# Side-chain swaps in a minibinder against a bacterial hemolysin

The binder covers a patch of a bacterial hemolysin made of several β-strands and their neighboring loops. It is a largely polar surface, rich in lysine, arginine and threonine, with some aliphatic side chains and a glutamate on the strands.

Target sequence: MQYSSQWENASLTEAINRFAPNAKPVETSKGKVIYSNNKTGVSVVYDKNGNYFRIEDTTRPRGRNYLDINGNDMNNEIVNGKQRGRNRADYQKITHFNNTD

Starting minibinder, 94 residues: NEQLKRDIAFFDAMLEEVKKGNLEKVRALIQKMDDDQLQRVAWRVTRTLGDQAKEFLLRMLEDDSISKSKKQRIVVVLKEYYEENGMPPFKYNV

A model of the two together, with the target as the first chain:
């Protein structure tokens, strides 16, 4: 799905400025535009077709390495003081950002 | 950061050799990386080059010179790529 009303909303420009300032865009063969910060390993990944983006921490093994808008790892959650794996549906909702620009 | 610098060097090299279609050099790069590094680097290459990189990774799964543990990491990369692109779930038994 290239869009979901259940996803978060955020400014692409603000996310780029925060996480990958001055990044040169790299367009992919699948219609994404990647803005990478080589000092931190964080990338903002914009999907042109769906007008949404994700924020990725490329320093971790590929899997569930997407971040929330504040840069926090969302693979796990705290329930009653204990850390556990976050279910995939919730993970998808909080790590996709519909672009408000 | 030493890990990030090494990852970027491997990413640049692998990206270039996949673009050139040089299977032997891609294989050599895969063999030089540790398993965690391979998973990180191959994902970035595949996200960037799409199906071109995917086809190379599929060939590596059938390559007897690639260790089982590395093939398992390649399967993780392919599963994520298929999922992110709305393709049928990738299934492969290493």
């Amino acid at each position: 799905m290239q869009y979901s009303s259940q996803w978060e909303n955020a400014s692409l420009t603000e996310a780029i400025n925060r996480f990958a300032p001055n990044a040169k865009p790299v367009e992919t063969s699948k219609g994404k535009v990647i803005y990478s910060n080589n000092k931190t390993g964080v990338s903002v990944v914009y999907d042109k077709n769906g007008n949404y983006f994700r924020i990725e921490d490329t320093t971790r093994p590929r899997g569930r390495n997407y971040l929330d808008i504040n840069g926090n790892d969302m693979n796990n959650e705290i329930v009653n003081g204990k850390q556990r794996g976050r279910n995939r549906a919730d993970y998808q909702k909080i790590t996709h950002f519909n672009n408000t620009d | 950061n030493e890990q990030l610098k090494r990852d970027i060097a491997f990413f640049d090299a692998m990206l270039e050799e996949v673009k050139k279609g040089n299977l032997e050099k891609v294989r050599a790069l895969i063999q030089k990386m540790d398993d965690d590094q391979l998973q990180r680097v191959a994902w970035r290459v595949t996200r960037t080059l799409g199906d071109q990189a995917k086809e190379f990774l599929l060939r590596m799964l059938e390559d007897d010179s690639i260790s089982k543990s590395k093939k398992q990491r390649i399967v993780v990369v392919l599963k994520e790529y298929y999922e992110e692109n709305g393709m049928p779930p990738f299934k492969y038994n290493v």

The binder's helix 1 rests on the target loop around N38 to T40, and helix 3 runs past target I34 and the stretch from E56 to R62. Helices 4 and 5 present acidic side chains to the target's basic ones.

All structures and binding effects here are computed predictions, and nothing has been measured. Each mutant carries swaps in the binder and is compared with its parent, the best design up to that point.

## E83->N

The E83->N mutant ranks lower than the parent. On helix 5, E83 forms a salt bridge with target R88, and with asparagine there the binder has no reliable placement. The shorter, neutral amide probably cannot replace the charge pairing.

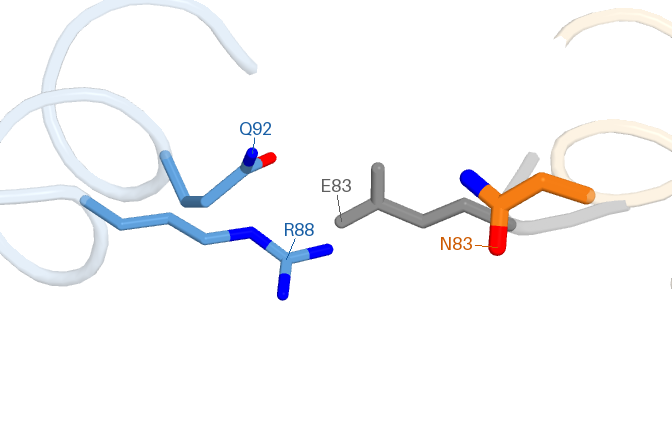
E83->N near target R88 and Q92, with the old side chain in gray, the new one in orange and target residues in blue. Here and below, any dashes link polar atoms that lie close in one sampled model; the text goes by what most predictions agree on, which may be fewer bonds.

## W43->S

With W43->S, the design scores far below the parent. This helix 3 tryptophan hydrogen-bonds to target E56 and lies against target R62. Serine has neither the reach nor the broad face, which may be why the binding mode becomes uncertain.

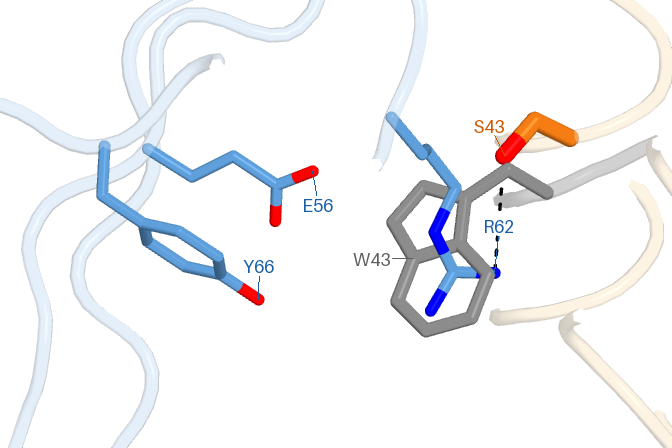
W43->S with target E56, R62 and Y66.

## E83->D

E83->D ranks about level with the parent, so glutamate stays. Aspartate keeps the salt bridge to target R88 and adds one to target R64. Set beside the similarly sized asparagine, it suggests that charge matters more than length here.

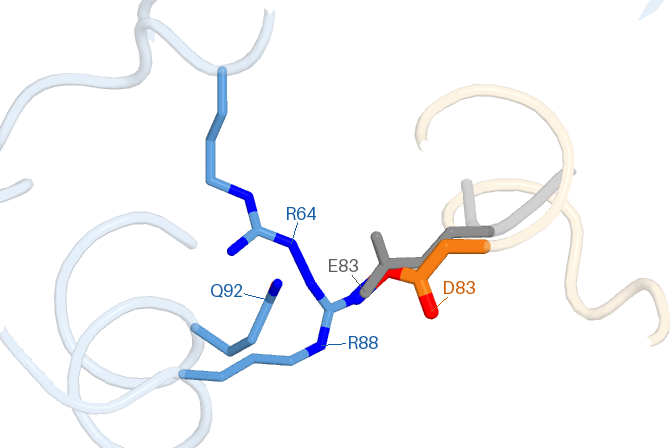
E83->D beside target R64, R88 and Q92.

## R47->Q/V76->F

The double mutant R47->Q/V76->F ranks far higher and becomes the parent. On helix 3, Q47 still lies against target I34 but trades arginine's salt bridge with target E56 for a hydrogen bond. On helix 5, V76 only grazes target R62, whereas the larger phenylalanine covers both R62 and G63.

Contacts around that loop shift too. Binder D36 and R40 now meet target P61, and binder Q39 hydrogen-bonds to its backbone, while binder W43 and E80 let go of target R62. A better fit to the loop is a plausible explanation, but neither swap can be credited alone.

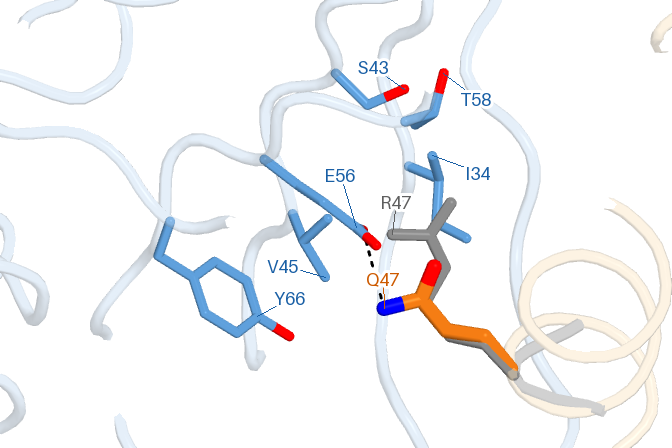
R47->Q among target I34, V45, E56, T58 and Y66.

## L4->R/E84->M

L4->R/E84->M scores far below the new parent. L4 on helix 1 nestles against target K39, T40 and G41, and E84 on helix 5 pairs with target K32 in this parent. The mutant, which cannot be placed with confidence, puts a positive charge near one lysine and removes an acid from another. Either could hurt.

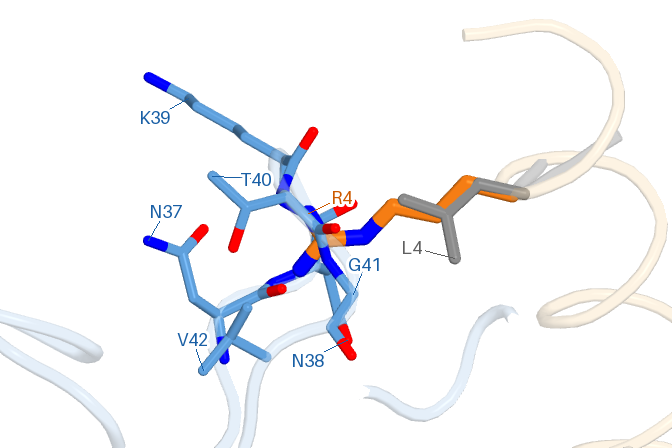
L4->R overlaid on the parent's pose, with target N37 through V42.

## T46->N/N85->D

Combining T46->N and N85->D gives a mutant that ranks much lower. T46 on helix 3 has no lasting target contact, while N85 on helix 5 leans on target K30. An acid near that lysine looks reasonable, yet no dependable complex emerges, and the contacts do not explain why.

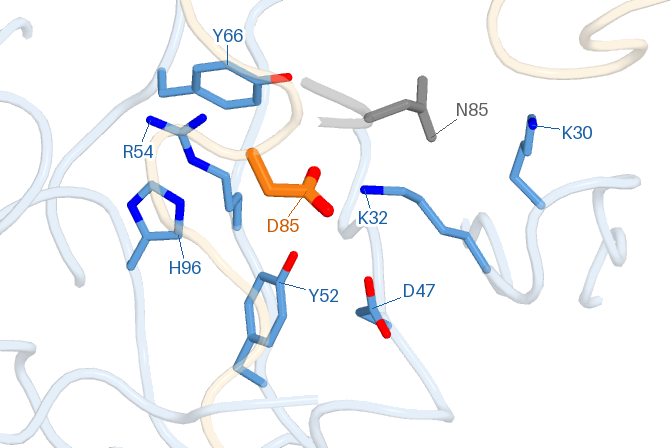
N85->D in the parent's pose, near target K30, K32, R54 and Y66.

## D51->L

The swap D51->L ranks far lower than the parent. D51 links helix 4 to target K30 through a salt bridge that leucine cannot make. Losing that pairing is the likely reason the docking becomes uncertain.

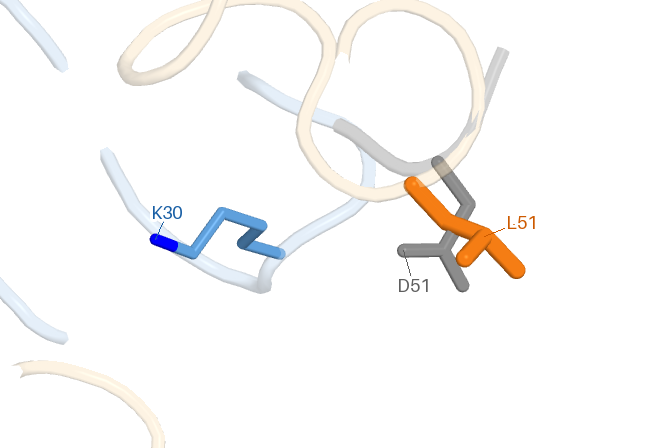
D51->L and target K30.

## L4->Q/T48->H

Together, L4->Q/T48->H score far below the parent. Binder L4 fits against target K39 to G41, and T48 on helix 3 just brushes target V26, T28, S29 and I34. The mutant has no well-defined pose. Glutamine may pack less well than leucine, but the histidine could also contribute.

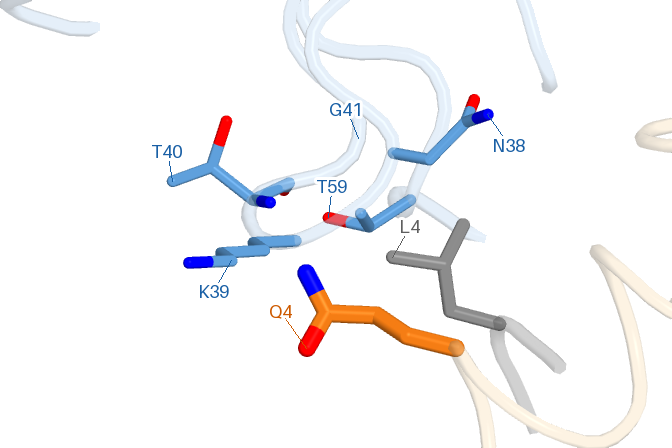
L4->Q with target N38 through G41 and T59.

## L4->E/T48->L

At the same positions, L4->E/T48->L also ranks far lower. Glutamate puts a charge where binder L4 provides nonpolar packing, and the binder's placement is unresolved. Leucine at 48 might suit target V26 and I34, but its effect cannot be separated from that of the other swap.

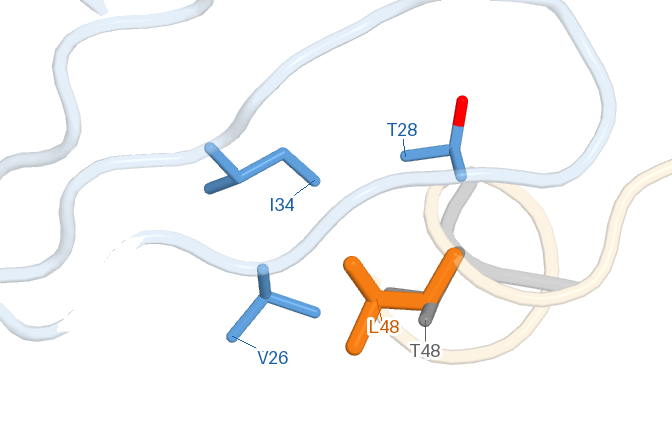
T48->L laid onto the parent's pose, facing target V26, T28 and I34.

## R44->S

The R44->S mutant scores far below the parent. R44 extends from helix 3 to lie against target T58. Serine is probably too short to keep that contact, and the model settles on no convincing arrangement.

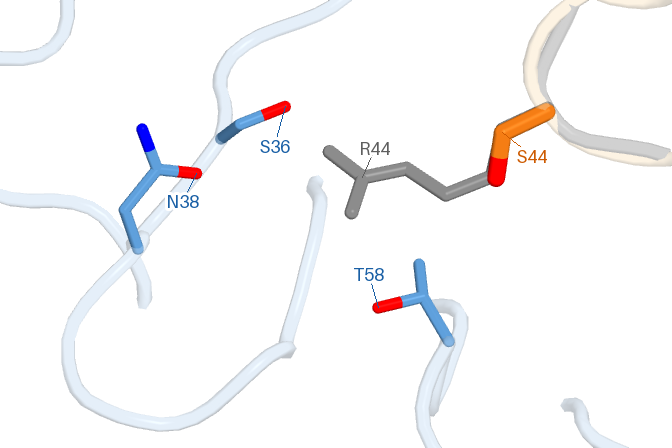
R44->S in the parent's pose, with target S36, N38 and T58.

## I8->N/E83->K

With I8->N/E83->K, the design ranks much lower. I8 on helix 1 rests on target N38, and binder E83 pairs with target R88. The swaps make the first site polar and reverse the charge at the second, leaving no trustworthy pose. Repulsion from the arginine is plausible, though its share of the loss is unknown.

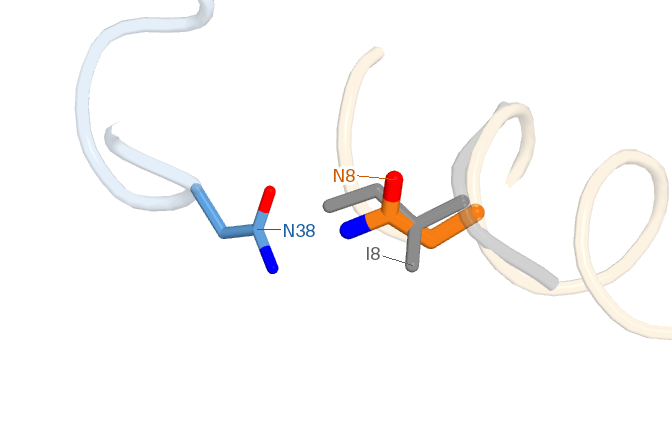
I8->N overlaid on the parent's pose beside target N38.

## E84->I

On its own, E84->I scores far below the parent. Isoleucine cannot keep the salt bridge to target K32, and the complex becomes uncertain. This basic patch appears to need an acidic partner, which also fits the earlier mutant containing E84->M.

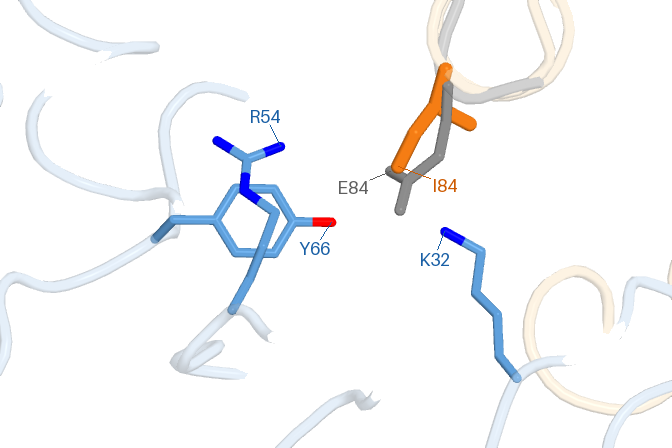
E84->I in the parent's pose, with target K32, R54 and Y66.

## Q47->D/F76->D

Q47->D/F76->D ranks far lower. Binder Q47 touches target I34 and hydrogen-bonds to target E56, while binder F76 covers target R62 and G63. The mutant cannot be docked reliably. Aspartate at 47 may repel the glutamate, and at 76 it gives up the ring's packing surface.

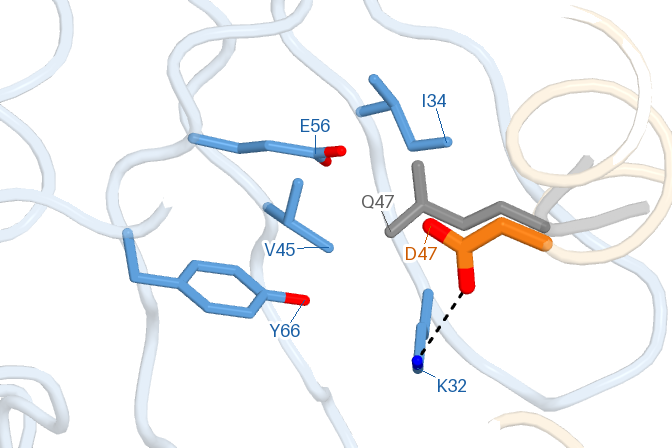
Q47->D among target K32, I34, V45, E56 and Y66.

## E83->N alongside Q47 and F76

Made in the current parent, E83->N scores far below it. Once more the salt bridge to target R88 is forfeited and the pose is in doubt. Seeing a loss in both backgrounds strengthens the case for a negative charge here.

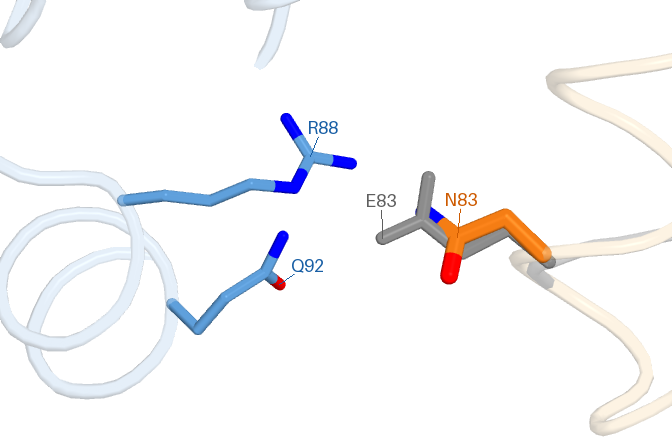
E83->N laid onto the parent's pose, near target R88 and Q92.

## R44->H/G50->E

The pair R44->H/G50->E ranks much lower than the parent. Binder R44 lies on target T58, and G50, in the loop after helix 3, skims target S29. Histidine may lack the reach, or glutamate may strain a turn suited to glycine. With no clear pose, both remain guesses.

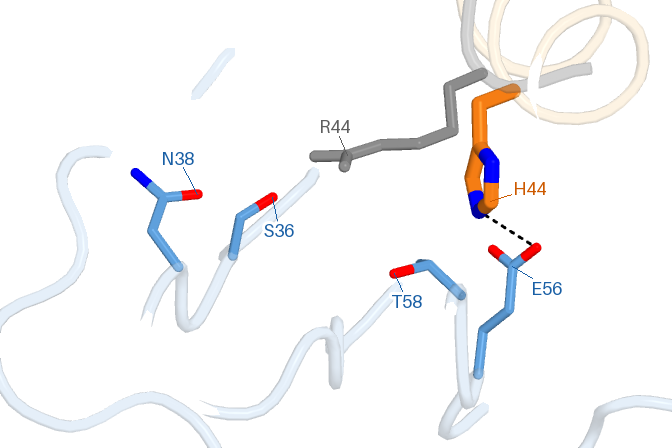
R44->H with target S36, N38, E56 and T58.

## T48->F

T48->F scores above the parent and is carried forward. Where threonine makes only glancing contact, phenylalanine settles onto target V26 and I34. Covering these nonpolar strand residues with an aromatic ring probably outweighs the packing lost between binder Q39 and target P61.

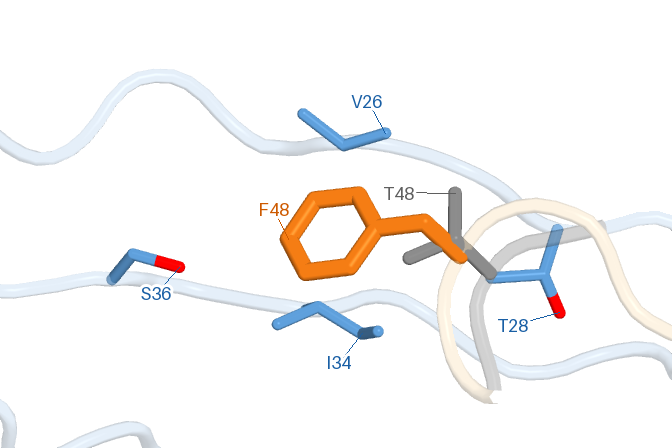
T48->F facing target V26, T28, I34 and S36.

## R40->L

Against this new parent, R40->L ranks far lower. R40 on helix 3 stretches along target T59, R60 and P61. The shorter, branched leucine presumably cannot follow that largely polar loop in the same way, and the binding mode is left undefined.

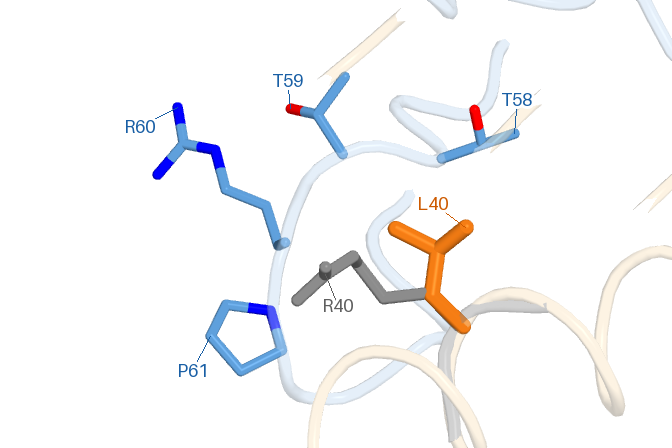
R40->L in the parent's pose, with target T58 through P61.

## Y81->F/E83->I

The Y81->F/E83->I mutant scores below the parent. On helix 5, F81 sits against target K30, which tyrosine hardly reaches. E83 pairs with target R64 in this parent, whereas I83 finds no stable partner.

Elsewhere, binder E84 gains a salt bridge to target K32, but binder L4 and R40 lose touch with target K39 and P61, respectively. The missing acid fits the other results at 83, although F81 is not tested alone.

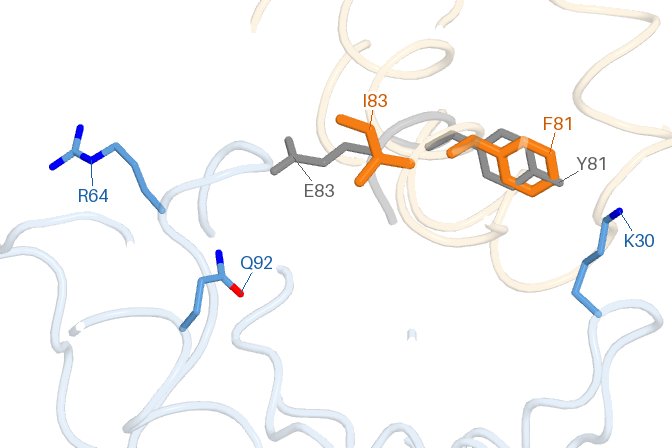
Y81->F/E83->I with target K30, R64 and Q92.

## L4->N

L4->N ranks far lower than the parent. The leucine that fits against target K39, T40 and G41 becomes a polar residue of similar size, and the binder has no secure placement. This single swap suggests that the site needs nonpolar packing, consistent with the double mutants carrying arginine, glutamine or glutamate there.

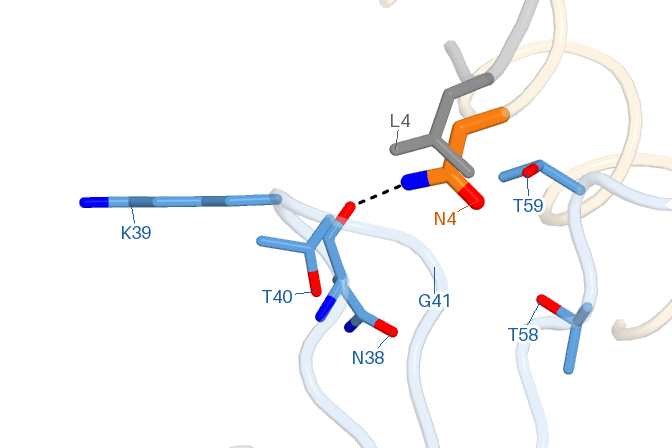
L4->N near target N38 through G41, T58 and T59.

## The resulting design and what the target wants

The best design of the series is R47->Q/T48->F/V76->F, which ranks far higher than the start and has a confidently predicted interface.

Its sequence: NEQLKRDIAFFDAMLEEVKKGNLEKVRALIQKMDDDQLQRVAWRVTQFLGDQAKEFLLRMLEDDSISKSKKQRIVFVLKEYYEENGMPPFKYNV

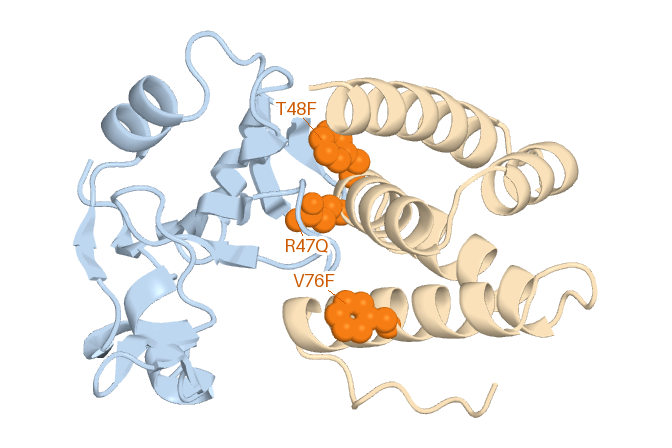
The whole final complex, with the target in pale blue, the binder in pale orange and the side chains that differ from the start as orange spheres.

Along the binder's helix 3, the predictions favor large side chains that lie across the target: R40 on the target's T59 to P61 loop, R44 on its T58, and an aromatic F48 over its V26 and I34. Binder W43 and Q47 supply hydrogen bonds to target E56. Q47 and F76 are supported only as a pair, and the contact of F76 with target R62 and G63 is not among the steady ones in the final complex. On helix 1, the predictions favor a nonpolar L4 against target K39 to G41 and, on weaker evidence, I8 against target N38.

They also favor acids facing the target's basic residues: binder D51 for target K30, glutamate or aspartate at binder position 83 for target R64 or R88, and binder E84 for target K32 or R54. To preserve predicted binding, avoid neutralizing or reversing those charges, making position 4 polar, or shortening the side chains at 40, 43 and 44.